Reshaping a minibinder against V-type ATP synthase subunit E

The starting design is a 63-residue minibinder that lays two helices across a mostly helical surface of V-type ATP synthase subunit E, from unclassified Methanoregulaceae. The target sequence may represent just one domain. All structures and outcomes here are computed predictions, unverified by measurement.

Target sequence: MPESFHRDAITRLLTEAKQQIPGGIVRVNQRDKALLERILAEKPEFKAFSTGKDAEIDGGVIVESMDGTLQLDYSYRTFLDMIWESGLKDASDLLFG

Starting design: QITEEEKEEIFIEAIEAWLKIEEEMEKLKKSDKSDDEERREIKKELAEAIEEFEQLFEYLKRD

Co-folded model of the target and the binder:
């Protein structure tokens, strides 16, 4: 699997998360920790984020607010579930419309 | 039967399929309504990407 696409996926999830939680803690699984740290170091728009404890997820990110009162589950499974519930309806409507 | 790393790779493939779906949706919205050949090709690509996403998603749901 190409690391560049995996990096793009994580970056996209963080960009979406930032619109709701502008700064705080980002958690990933153990395999993705080095990738996350590189993304945060390389992209100044994420300077308000830092890494936290490993998350038990199959990929993607968990983003927590600085005061710990809000949490976004942008794990790959949750993200794809949201697409399945809403995104594919629009695609199907265009296909058959 | 698949490793955790392989499972994560399948999730990423599903995300790639979704990005293709988004791309083809945007092409269809911007296409010339009277260009039947262009729209038919876009719809074919869109249908294929949806089918791929559904297959990957269903595989992930079984676990």

On the binder's first helix, Glu8 and Glu22 form salt bridges with the target's Arg31 and Arg12, respectively, and Ile12 sits against the target's N-terminal residues. The second helix follows the target from Leu80 to Leu95. Each round mutates the best design so far and is compared with it.

Round 1. Would the binder be expected to bind better or worse after E16L?

Result: Neither, predicted binding is similar. On the first helix, leucine rests against the target's Phe5 just as glutamate did, so a more hydrophobic side chain appears to add little here. The starting design stays.

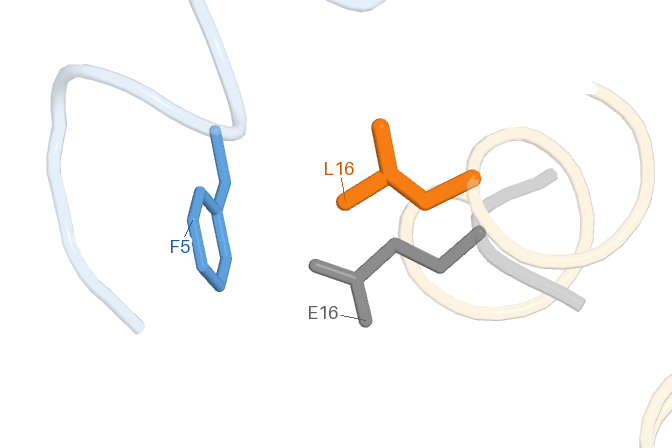
E16L beside the target's Phe5, with the old side chain in gray, the new one in orange and target residues in blue. Throughout, dashed lines are the polar contacts of just the one model drawn; the text follows the consensus of the predictions, so the two can differ.

Round 2. How would you characterise the impact of I12Y on the bound state?

Result: The modelled bound state is destabilised. The binder's Ile12 fits among the target's Met1, Phe5, His6 and Tyr76. The tyrosine variant cannot be placed reliably, so its contacts are unknown, but the ring may be too bulky for this space. Isoleucine is retained.

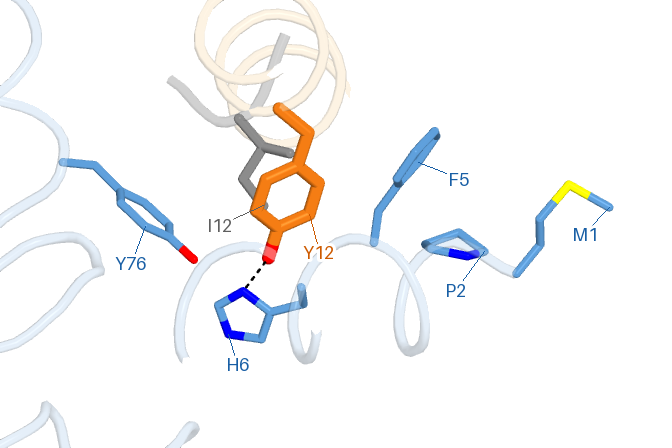
I12Y with the target's Met1, Pro2, Phe5, His6 and Tyr76.

Round 3. Is complex formation favoured or disfavoured by E5D, E8S, F11Q and M25L together?

Result: Disfavoured, the model predicts. All four lie on the first helix. Beforehand, Glu5 grazes the target's Arg31 and Glu8 pairs with it, Phe11 covers the target's Asp58, Tyr76, Arg77 and Leu80, and Met25 meets its Asp90, Ala91 and Leu94. No dependable arrangement emerges for the variant. Losing a salt bridge and an aromatic ring could matter, but no single mutation can be blamed, and none is kept.

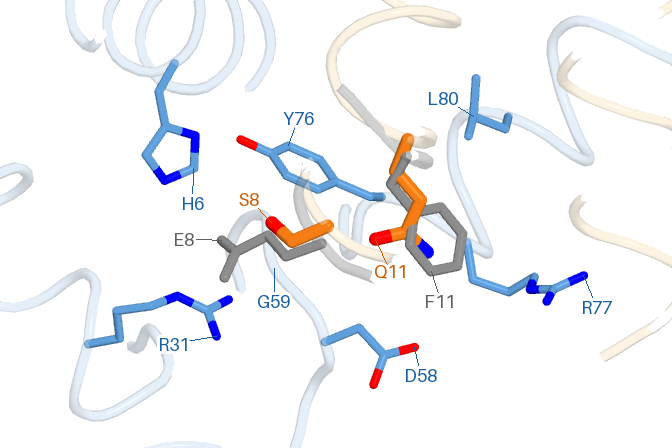
E8S and F11Q with target residues including Arg31, Asp58, Tyr76 and Leu80.

Round 4. Would the I21D variant be expected to bind less well than the best design so far?

Result: Yes, much weaker binding is predicted. Ile21, on the first helix, only brushes the target's Leu88 and Ala91, and the variant's placement is uncertain. Such light contacts do not explain so large a loss. A charge may be costly beside this nonpolar patch, or aspartate, a poor helix former, may unsettle the binder. Ile21 stays.

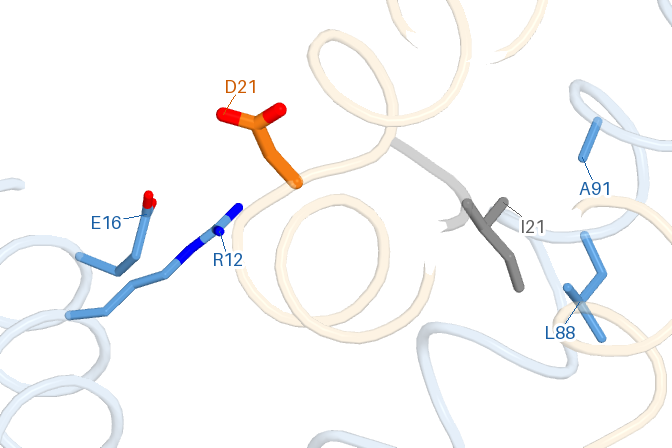
I21D laid onto the earlier design's pose, with the target's Arg12, Glu16, Leu88 and Ala91.

Round 5. Does E8R weaken or strengthen the binder's predicted grip on the target?

Result: It weakens the predicted grip. Besides pairing with the target's Arg31, the binder's Glu8 hydrogen-bonds to the target's His6 and Asn29. Arginine keeps the His6 bond and gains a salt bridge to the target's Asp32, but loses Asn29 and brings positive charge next to Arg31. The binder's Lys7 also loses its salt bridge to the target's Asp58. The new pairing seems not to repay these costs, and the mutation is dropped.

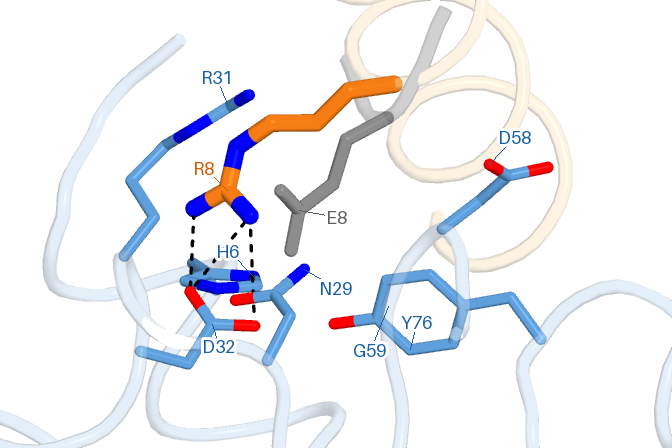
E8R with target residues including His6, Asn29, Arg31 and Asp32.

Round 6. Would the binder be expected to bind better or worse after F53Y?

Result: Worse, according to the prediction. Phe53, on the second helix, lies against the target's Leu80, Ile83 and Leu88. The variant yields no trustworthy pose, but tyrosine's polar hydroxyl plausibly suits these hydrophobic neighbours poorly. Phenylalanine remains.

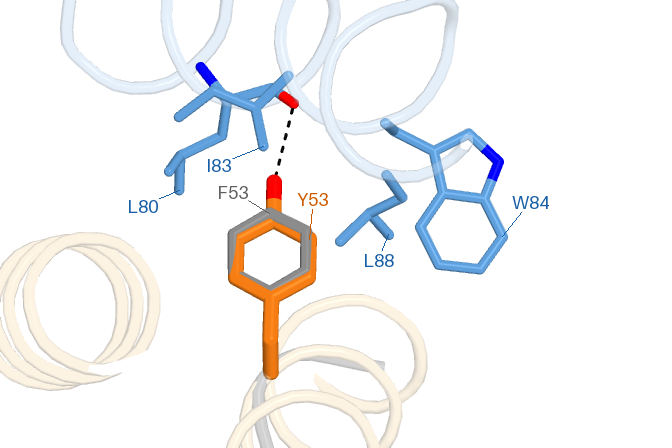
F53Y with the target's Leu80, Ile83, Trp84 and Leu88.

Round 7. How would you characterise the impact of E8N on the bound state?

Result: The bound state is predicted to be destabilised. Asparagine is shorter than glutamate and neutral, so it cannot supply the salt bridge to the target's Arg31, and its own contacts are unresolved. Serine and arginine also removed this negative charge, which suggests that the charge matters. The binder keeps Glu8.

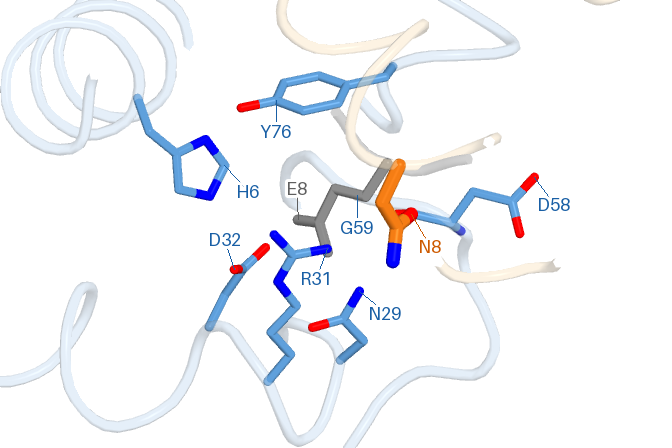
E8N with target residues including His6, Asn29, Arg31 and Tyr76.

Round 8. Is complex formation favoured or disfavoured by I50Y?

Result: Strongly favoured in the model. Ile50, on the second helix, touches only the target's Ala91, whereas tyrosine reaches its Leu88, Ser92, Leu95 and Phe96. The larger ring probably fills a mostly hydrophobic space that isoleucine left open. Among other shifts, the binder's Ile21 settles against the target's Leu88, while its Glu8 loses the hydrogen bond to the target's His6. This variant becomes the best design so far.

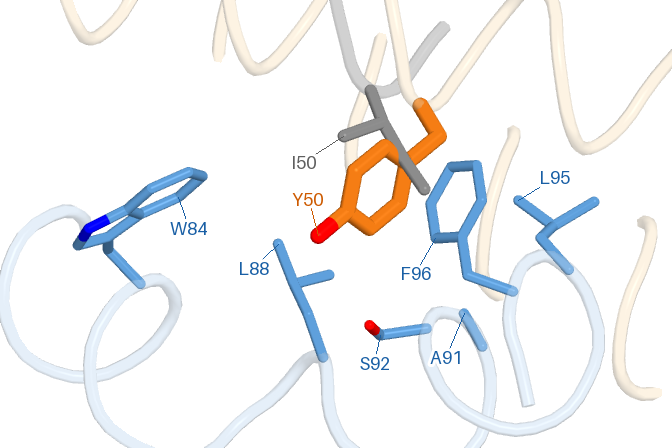
I50Y with the target's Trp84, Leu88, Ala91, Ser92, Leu95 and Phe96.

Round 9. Is the L19F variant predicted to bind less well than the best design so far?

Result: Yes, weaker binding is predicted. At this first-helix position both side chains lean on the target's Arg12, so the ring finds no new partner. Meanwhile the binder's Glu8 regains its hydrogen bond to the target's His6 but loses the one to Asn29. The extra bulk may nudge the helix, though the contacts give no clear cause. Leu19 is retained.

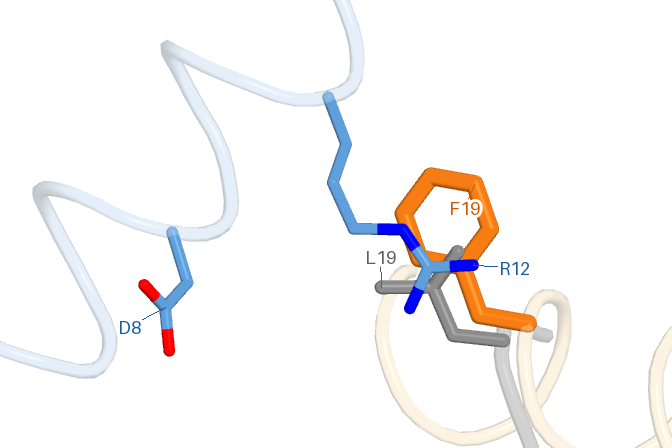
L19F with the target's Asp8 and Arg12.

Round 10. Does E16N weaken or strengthen the binder's predicted grip?

Result: It strengthens the predicted grip. The binder's Glu16 touches the target's Phe5 but lies near the like charge of its Asp8. Asparagine keeps the contact, removes the repulsion and hydrogen-bonds to the Phe5 backbone. Leucine, also neutral, made no difference in the starting design, so the hydrogen bond is the likelier source of the gain. E16N is carried forward with I50Y.

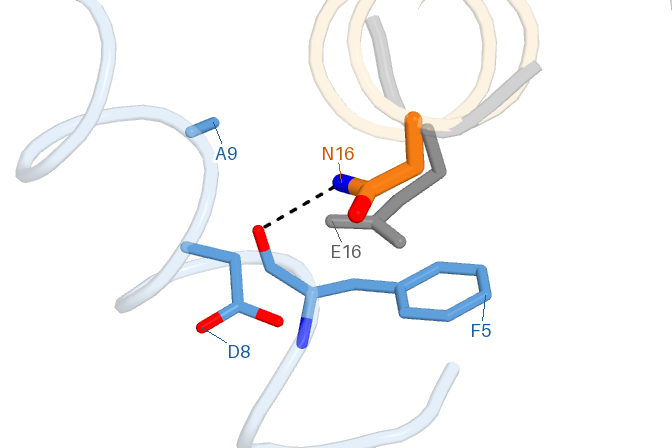
E16N with the target's Phe5, Asp8 and Ala9.

Round 11. With Asn16 in place, would the binder be expected to bind better or worse after L19F?

Result: Far worse, the model predicts. Leu19 now contacts the target's Asp8 and Arg12, while phenylalanine contacts its Ala9 and Arg12. The binder's Asn16 loses its backbone hydrogen bond, and its Ile15 and Trp18 come away from the target's Ala9 and Arg12, respectively. The ring seems again to disturb its neighbours, now with more to lose. The mutation is discarded.

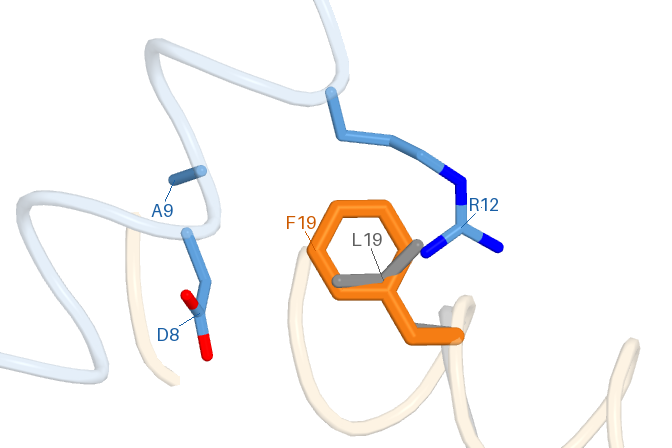
L19F with the target's Asp8, Ala9 and Arg12.

Round 12. How would you characterise the combined impact of E9D, F11E, I12V and A47L on the bound state?

Result: The modelled bound state is stabilised. On the first helix, Asp9 keeps glutamate's contact with the target's Met1 and adds a hydrogen bond to its His6, while Val12 retains all of isoleucine's partners. Glu11 still touches the target's Tyr76 and Leu80, but gives up Arg77 and puts a like charge near Asp58. On the second helix, Leu47 reaches the target's Phe96 as well as the Leu95 that alanine touched.

The new hydrogen bond and hydrophobic contact may outweigh a cost at position 11, but the individual effects cannot be separated. All four mutations are carried forward.

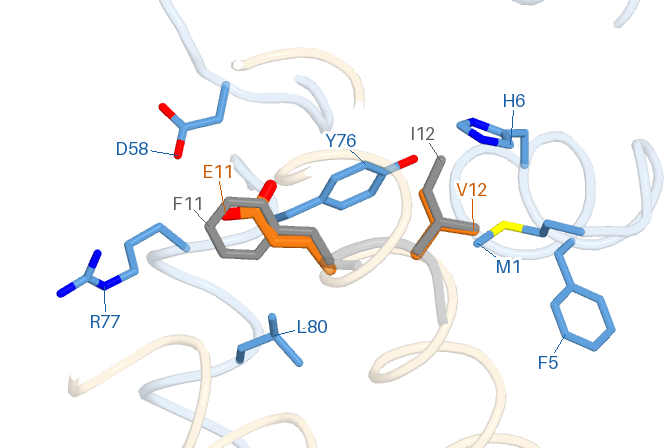
I12V and F11E with target residues including Phe5, His6, Asp58, Tyr76 and Leu80.

Round 13. Is complex formation favoured or disfavoured by F53L?

Result: It is predicted to be disfavoured. The binder's Phe53 now spans the target's Leu80, Ile83, Trp84 and Leu88, of which leucine reaches only Leu88. The binder's Glu54 also loses touch with Trp84. Hydrophobicity alone appears insufficient without the breadth of the ring, and Phe53 stays.

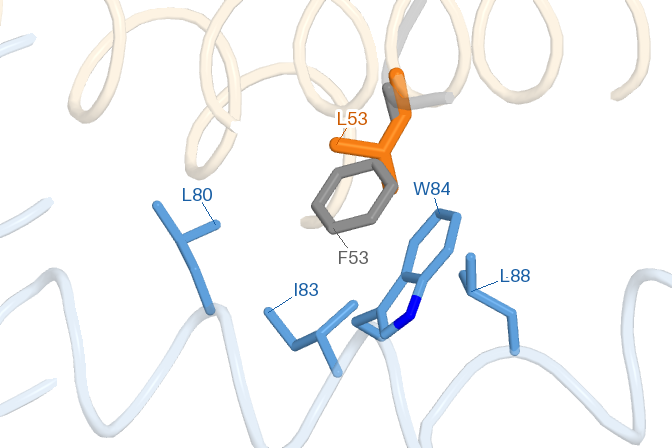
F53L with the target's Leu80, Ile83, Trp84 and Leu88.

Round 14. Would the L60Y variant be expected to bind less well than the best design so far?

Result: Yes, far weaker binding is expected. Near the end of the second helix, Leu60 just skims the target's Leu80, and tyrosine makes only glancing contact with its Arg77. The interface contacts do not account for the loss, which might arise in the binder's own packing. Leucine is kept.

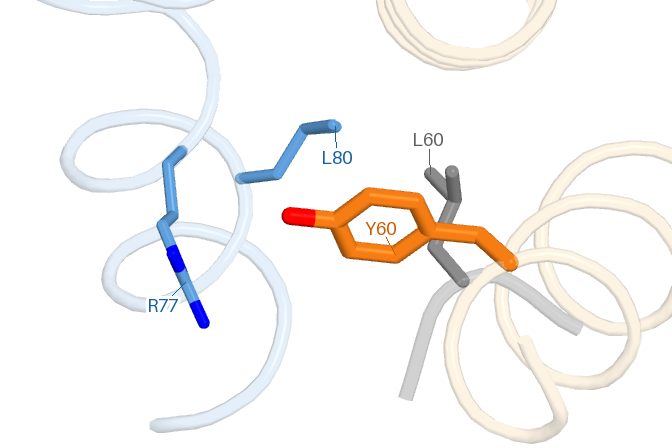
L60Y with the target's Arg77 and Leu80.

Round 15. In the current design, does F53Y weaken or strengthen the predicted grip?

Result: It weakens the predicted grip. Tyrosine keeps phenylalanine's contacts with the target's Leu80, Ile83, Trp84 and Leu88, and even hydrogen-bonds to the Leu80 backbone. That bond may not repay the cost of taking a hydroxyl out of water and into a hydrophobic patch, which would also fit round 6. The mutation is not adopted.

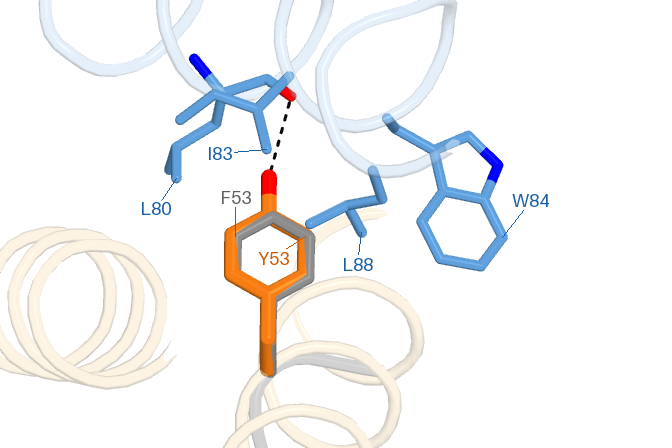
F53Y among the target's Leu80, Ile83, Trp84 and Leu88.

Round 16. Would the binder be expected to bind better or worse after E22R?

Result: Much worse, by prediction. Glu22, on the first helix, forms a salt bridge with the target's Arg12. Arginine pairs with the target's Glu16 instead, but faces Arg12 with a like charge. Further along, the binder's Glu8 loses its hydrogen bond to the target's Asn29, suggesting that the repulsion shifts the helix. Glu22 remains.

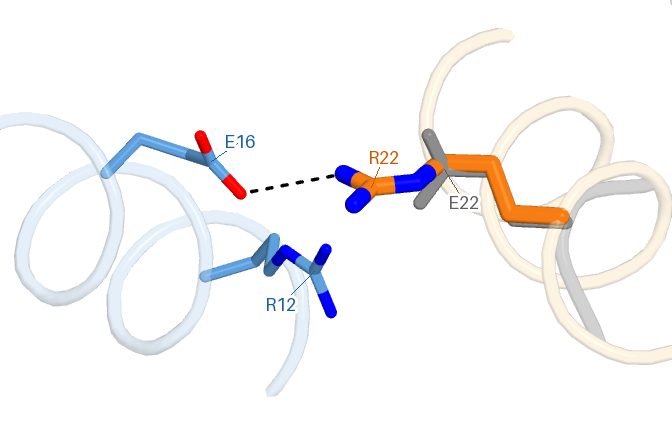
E22R with the target's Arg12 and Glu16.

The best design overall is the one from round 12. It carries E9D, F11E, I12V, E16N, A47L and I50Y, has a confidently modelled interface, and is predicted to bind far better than the starting design.

Final design: QITEEEKEDIEVEAINAWLKIEEEMEKLKKSDKSDDEERREIKKELLEAYEEFEQLFEYLKRD

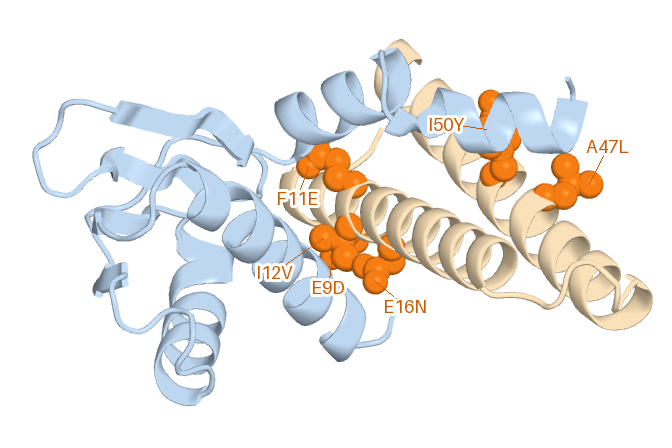
The whole final complex, with the target in pale blue, the binder in pale orange and the side chains that differ from the start as orange spheres.

Against this target, the predictions favour broad hydrophobic coverage of its stretch from Leu80 to Phe96. On the binder, that means tyrosine at position 50, the largest gain, and phenylalanine at 53, where both a smaller side chain and an added hydroxyl fare worse. Leu47 extends the coverage, although it was tried only in combination.

Along the binder's first helix, the predictions favour matched polar partners: glutamates at 8 and 22 for the target's Arg31 and Arg12, and asparagine at 16 for the backbone of its Phe5. Binder position 12 suits a compact branched residue such as isoleucine or valine, while the separate worth of Asp9 and Glu11 is unknown. The predictions argue against removing the negative charge at 8, reversing it at 22, placing aspartate at 21, or introducing bulky aromatic rings at 12, 19 or 60.